Interviewer: The target is the crossover junction endodeoxyribonuclease RuvC from Enterococcus.

Target sequence: MAVIMAFDQALAGPTGYAVFDRQTQELITYGKFTGGTLLNCKDNVVELIDKWKPVHVILEDVQQQRNVQTFKVLSMLLGVLQIALEERGINYTVVHVMTWRAKNQIHARNRAEAKRMAQTLIEELYGVKPTQDECEAVLIGRYYFLSRVEF

Starting minibinder: QEEDREIYRMFYDYGADWIEQRREEGDSLEEIRALVEAQLALISNASENERYWARYLRIQIRIVDELLAQ

The two are predicted to dock like this:
Amino acid sequence: MAVIMAFDQALAGPTGYAVFDRQTQELITYGKFTGGTLLNCKDNVVELIDKWKPVHVILEDVQQQRNVQTFKVLSMLLGVLQIALEERGINYTVVHVMTWRAKNQIHARNRAEAKRMAQTLIEELYGVKPTQDECEAVLIGRYYFLSRVEF
Amino acid sequence: QEEDREIYRMFYDYGADWIEQRREEGDSLEEIRALVEAQLALISNASENERYWARYLRIQIRIVDELLAQ
């Protein structure tokens, strides 16, 4: 039972996560949690990776930020999660939103449309209708399978 | 080649929307250009993911320059 996990980590809002069977590519579960701080977000991620023991984790890279302080804080979060994974010997991939949206064929004109398209795609693929934050984590995880097949 | 054209179209449309949102929030085209250039300067281009991101930011610079030419 090798699984992979994906996180759409955030501080100001929910962090989405998804768990997939690596072999069958089935979506096993998904969810979200509220972090608020670097430590709380790290603790929740660590709890999940200790539970599921993924063989690979996909993390979203820091999105384009207007505000320098926001970029700094989100970069710290990414670094904290990378260290937590490295301490556990877990392989990971960091991917920008534009990359995983391209691979999932989310041909949206803007962010709001992209989120609606993600929900539609996930319902088609997996028969579930998660919240938007959860949907992004699911498609970040799907990127793992789409990139492996093509590369 | 086909994938590159598809990605270019998506990046252009997405980048244009992001730029318009910054303008609605009060940023000038010159401020937006400076921000995007600063972000691009931080990219090492060491990985495929970083090269995709750099490509997106260059497209944004192109869009700003097109708007400035008007």

Designer: Every structure and outcome here is computed by a model, and none is measured.

Interviewer: The first round swaps E25Q/Y56H into the binder. Glu25 forms a salt bridge with target Arg66, while Tyr56 hydrogen-bonds to target Gln64 and rests on Met98. Tell me if this compromises binding.

Designer: Yes, predicted binding is compromised, so the start remains the working design. The model can't place the variant reliably, and either swap could be responsible.

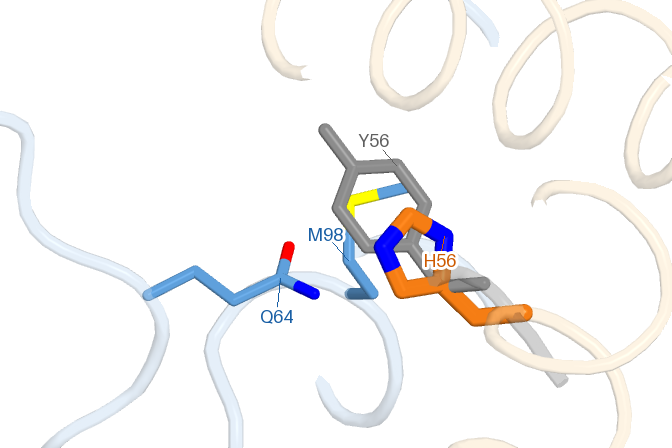
Y56H beside target Gln64 and Met98, with the old side chain gray, the new one orange and target residues blue. In every panel, a dashed line is a polar contact in that particular model; the text goes by what most predictions agree on, which may be fewer bonds.

Interviewer: Does Y56N, at that same tyrosine, leave binding intact?

Designer: No, it severely impairs predicted binding, and no dependable pose emerges. Small, polar asparagine probably covers the target's greasy Met98 poorly.

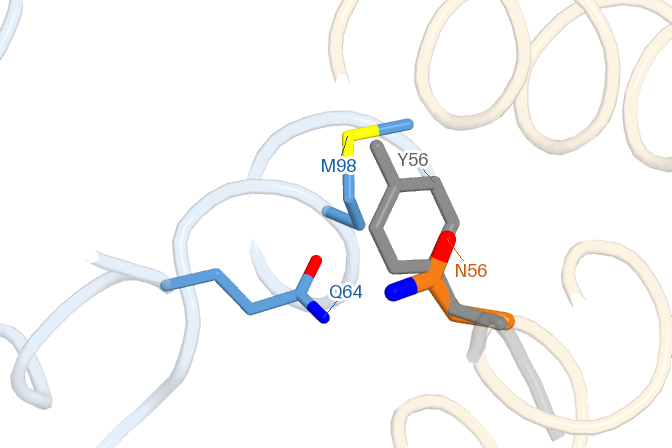
Y56N beside target Gln64 and Met98.

Interviewer: Tyr14, in the binder's first helix, touches target Met98, Arg101, Asn110 and Arg111, and hydrogen-bonds to Arg101. Glu25 pairs with target Arg66. Is binding impaired by Y14W/E25Q?

Designer: Not at all; it's predicted to be greatly enhanced, and this becomes the working design. Trp14 keeps those neighbors and hydrogen-bonds to the backbone of target Ala108, while Gln25 bonds to Arg66's backbone. Binder Asp27 loses its salt bridge to Arg66, but binder Arg22 no longer crowds that like charge. A broader ring and less repulsion may both help, though the credit can't be divided.

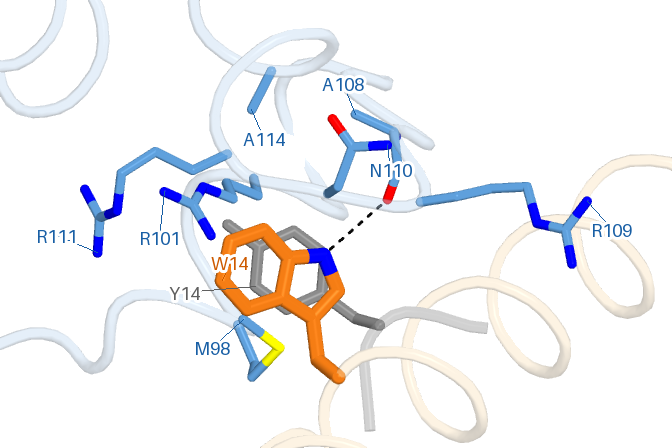
Y14W among target Met98, Arg101, Ala108, Asn110 and Arg111.

Interviewer: In the third helix, Asn49 hydrogen-bonds to target Thr99 and the backbone of Val94 and His96. Leu57 grazes target Gln64. Which direction does affinity move with N49I/L57V?

Designer: Sharply downward in the prediction, with no trustworthy placement. Isoleucine's side chain can't make those hydrogen bonds, a plausible cause, although L57V may contribute.

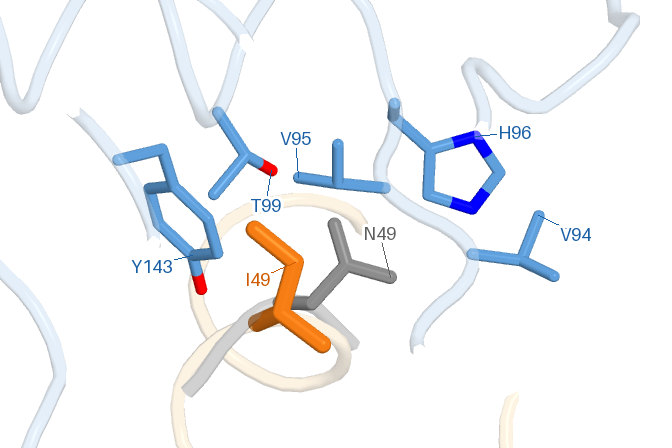
N49I laid onto the earlier design's pose, near target Val94, His96 and Thr99.

Interviewer: Back to Tyr56, against target Gln64 and Met98. Is Y56A enhancing, neutral or detrimental?

Designer: Strongly detrimental, the model says, and the pose is uncertain. Alanine is nonpolar but probably too short to cover Met98.

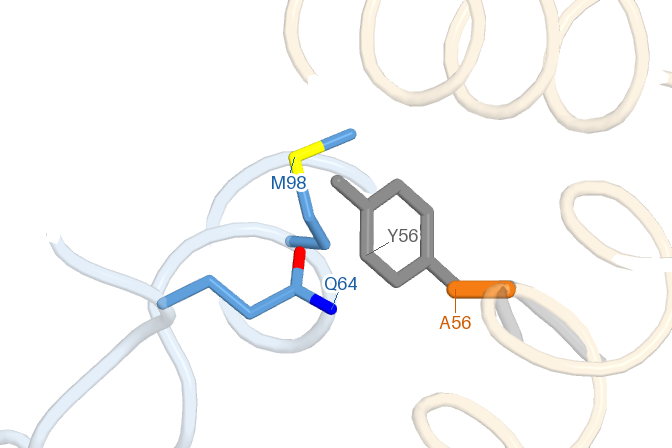
Y56A beside target Gln64 and Met98.

Interviewer: In the first helix, Glu6 hydrogen-bonds to target His107, and Met10 lies against target Arg101, Ala102 and His107. Tell me if E6H/M10R compromises binding.

Designer: Yes, heavily, by prediction, leaving no credible pose. Arginine would bring a positive charge next to Arg101, which may repel it, but neither swap is isolated.

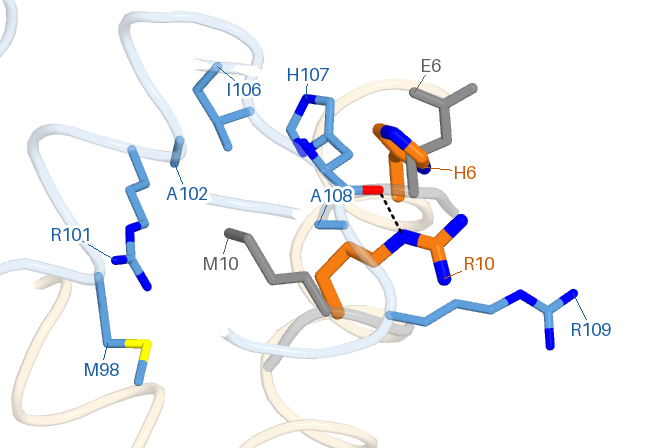
E6H/M10R near target Arg101, Ala102 and His107.

Interviewer: Does Y56R, replacing the ring that meets target Gln64 and Met98, leave binding intact?

Designer: No, predicted binding falls steeply and the placement is unreliable. Arginine has length, but its charge probably suits the methionine surface badly.

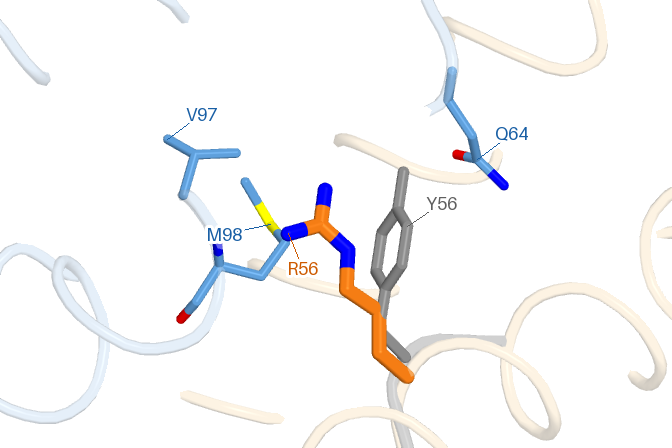
Y56R laid onto the earlier design's pose, near target Gln64, Val97 and Met98.

Interviewer: Gln25 bonds to the backbone of target Arg66, and Tyr56 still meets Gln64 and Met98. Is binding impaired by Q25N/Y56V?

Designer: No, it's predicted to be preserved, though the working design stays as it is. Asn25 only brushes Arg66. Val56 loses the Gln64 bond but keeps touching Met98, suggesting that nonpolar contact matters more. Binder Trp14 also trades several contacts for one with target His96, so rearrangement may compensate.

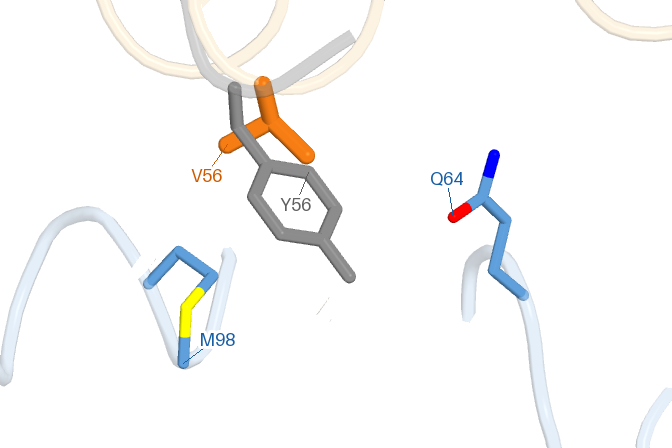
Y56V beside target Gln64 and Met98.

Interviewer: Trp18, in the first helix, leans on target Gln64 and bonds to its backbone. Gln39, in the second, also hydrogen-bonds to Gln64. Which way does affinity move with W18Y/Q39S?

Designer: Downward, as modelled. Tyr18 still touches Gln64 without the hydrogen bond, Ser39 makes no lasting contact, and binder Tyr56 loses its Gln64 bond too. New contacts with target Arg66 apparently don't make up for loosening that network.

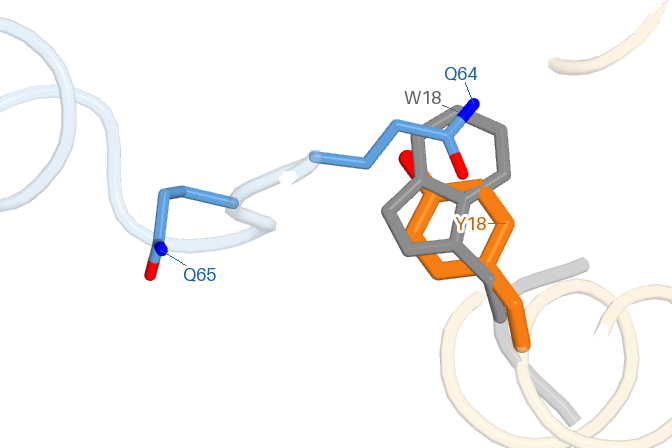
W18Y beside target Gln64 and Gln65.

Interviewer: Binder Glu3 skims target Ala102 and His107, and Leu57 skims Gln64. How would you classify E3K/L57F?

Designer: Very detrimental in the prediction, with no settled pose. Such faint contacts don't explain so large a loss.

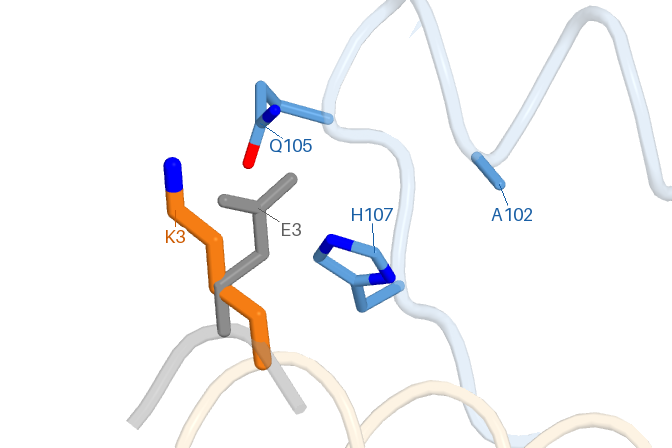
E3K near target Ala102, Gln105 and His107.

Interviewer: In the third helix, Tyr52 lies across target Thr99, Ala102 and Lys103, and Gln60 hydrogen-bonds to target Gln64. Tell me if Y52L/Q60Y compromises binding.

Designer: Yes, computed binding is badly compromised, and the model can't position the binder with confidence. Leucine may cover the target helix less well, or tyrosine may fit poorly beside Gln64.

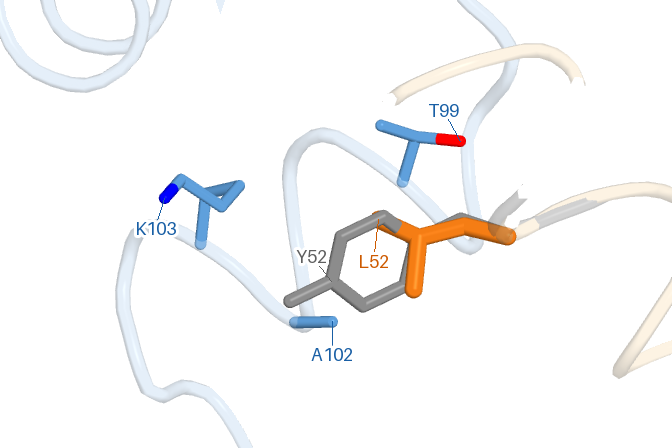
Y52L laid onto the earlier design's pose, near target Thr99, Ala102 and Lys103.

Interviewer: Does Y56F/L57N leave binding intact? The outgoing tyrosine meets target Gln64 and Met98, and the leucine hardly reaches Gln64.

Designer: No, the predicted loss is large, without a reliable pose. Phenylalanine drops only the hydroxyl, and the valine variant managed without one. That casts suspicion on L57N, which might unsettle the binder's own packing, but doesn't prove it.

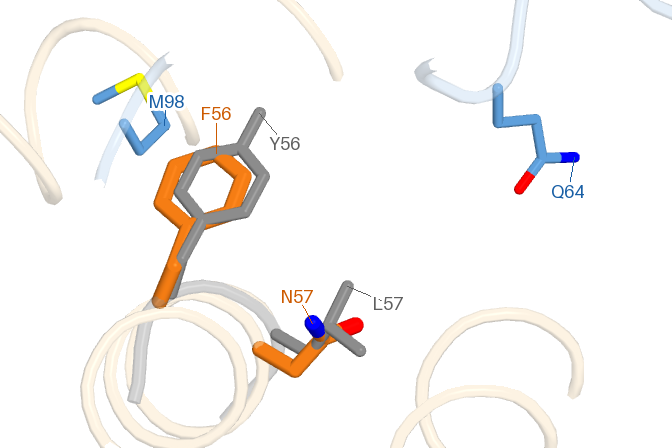
Y56F/L57N near target Gln64 and Met98.

Interviewer: Is binding impaired by Y56T alone, at that same Gln64 and Met98 contact?

Designer: Yes, severely in the model, and the pose is doubtful. Threonine resembles valine with a hydroxyl replacing a methyl, so polarity beside Met98 may be the problem. The valine came with Q25N, however, which blurs the comparison.

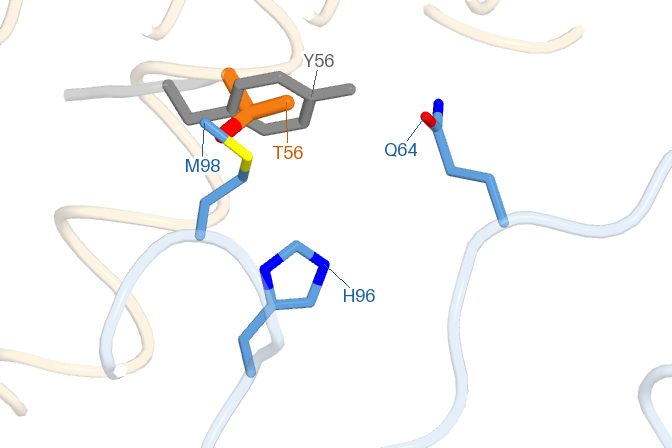
Y56T near target Gln64, His96 and Met98.

Interviewer: Binder Glu3 lightly touches target Ala102 and His107, while Glu6 presses on His107 and bonds to it. Where does affinity move with E3D/E6V?

Designer: Nowhere much; the prediction stays put, and so does the working design. Asp3 remains peripheral, and Val6 touches His107 without a hydrogen bond, so that bond looks dispensable.

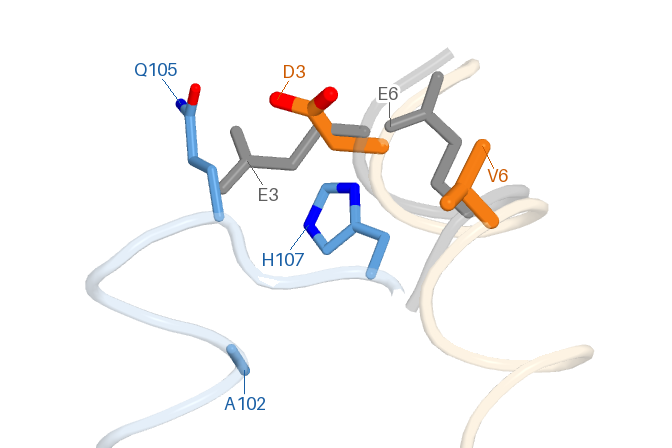
E3D/E6V near target Ala102, Gln105 and His107.

Interviewer: Asn49 bonds to target Val94, His96 and Thr99, and Tyr56 meets Gln64 and Met98. Classify N49D/Y56G.

Designer: Highly detrimental, by prediction, with no convincing placement. Glycine leaves nothing to cover Met98 and tends to destabilize helices, so it could account for the loss whatever aspartate does.

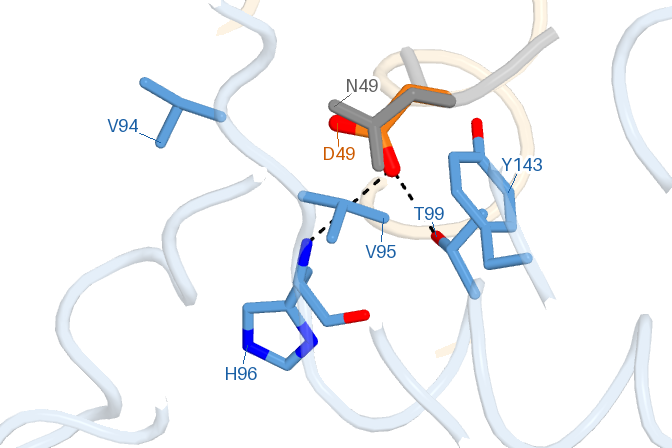
N49D near target Val94, His96 and Thr99.

Interviewer: Asn49 has those same bonds, and Trp53, one turn along, touches target Gln63, Gln64, His96 and Met98. Tell me if N49F/W53Q compromises binding.

Designer: Yes, predicted binding drops a long way, and the pose is unresolved. Phenylalanine puts bulk where a small side chain made hydrogen bonds, while glutamine makes position 53 polar. Either could hurt.

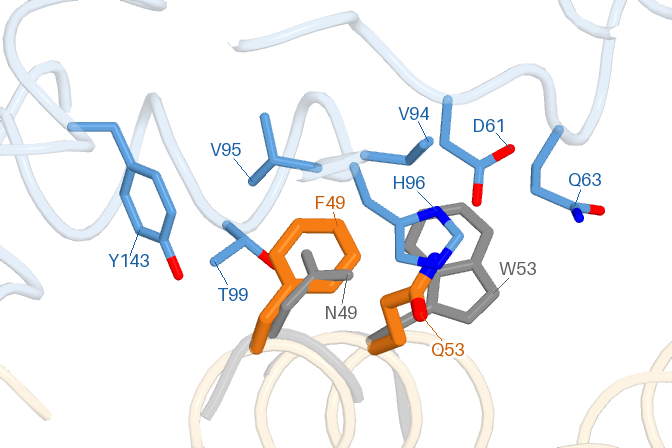
N49F/W53Q laid onto the earlier design's pose, near target Gln63, Val94, His96 and Thr99.

Interviewer: Trp14 touches target Met98, Arg101, Asn110 and Arg111 and bonds to Ala108's backbone. Asn49 bonds to Val94, His96 and Thr99. Does W14F/N49D leave binding intact?

Designer: Yes, and it improves the predicted binding, so both swaps join the working design. Phe14 keeps Met98, Asn110 and Arg111 without the hydrogen bond. Asp49 loses the Val94 bond but holds Thr99 and bonds to both the backbone and side chain of His96, despite the like charge of target Asp61 nearby. Neither swap can claim the gain alone, but glycine now looks the likelier culprit in N49D/Y56G.

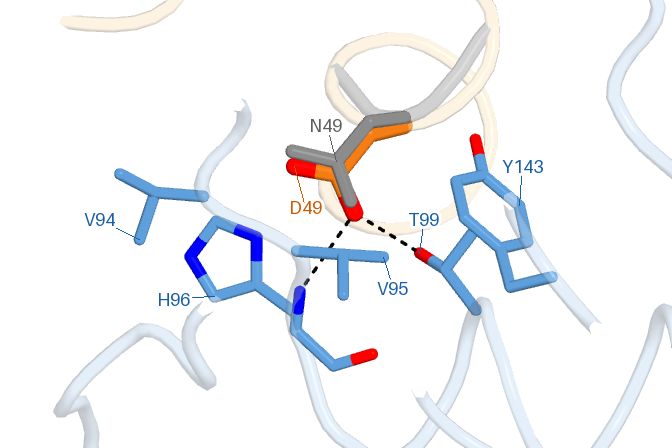
N49D near target Val94, Val95, His96 and Thr99.

Interviewer: Is binding impaired by W53V, replacing the ring against target Gln63, Gln64, His96 and Met98?

Designer: Not at all; the model finds it enhanced, and the swap is kept. Val53 touches only His96. Binder Tyr56 now reaches His96 too, and binder Gln39 and Gln25 settle against target Gln64 and Arg66, although some polar contacts disappear, including Asp49's bond to the His96 side chain. Removing bulk may let the neighbors seat more closely.

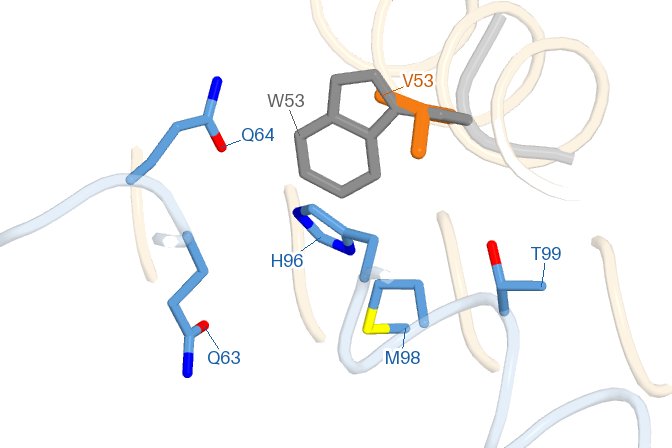
W53V near target Gln63, Gln64, His96 and Met98.

Interviewer: Which design comes out best overall?

Designer: That one, carrying Y14F/E25Q/N49D/W53V relative to the start. Its predicted binding is far better, and its interface is modelled with confidence.

Final sequence: QEEDREIYRMFYDFGADWIEQRREQGDSLEEIRALVEAQLALISNASEDERYVARYLRIQIRIVDELLAQ

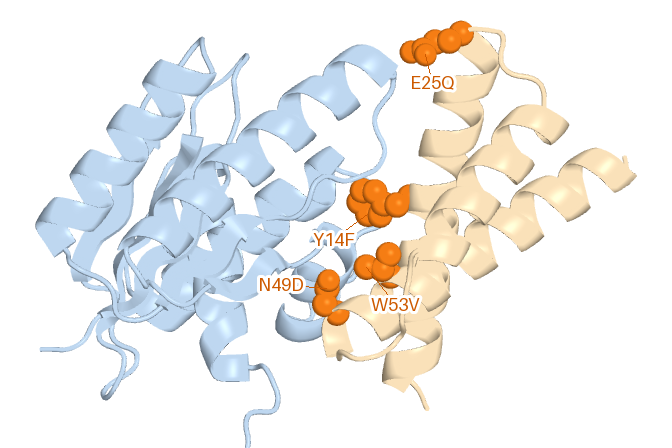
The whole final complex, with the target pale blue, the binder pale orange and side chains that differ from the start as orange spheres.

Interviewer: What does this target want from a binder?

Designer: The predictions favor nonpolar cover for target Met98 and its helix, supplied by binder Met10, Phe11, Tyr52, Tyr56 and an aromatic ring at 14. Tyrosine is the best-supported choice at 56, with valine tolerated in one pairing. At 53, they prefer compact valine to tryptophan.

Around that patch, they favor a small hydrogen-bonding side chain at 49, aspartate or asparagine, for target His96 and Thr99. Binder Trp18, Gln39 and Gln60 hold the target's Gln64 loop, with Gln25 against Arg66, while positions 3 and 6 allow some change.

They argue against tiny, charged or small polar residues at 56. With less certainty, since the swaps came in pairs, they also discourage hydrophobic residues at 49, arginine at 10 and replacing Leu57.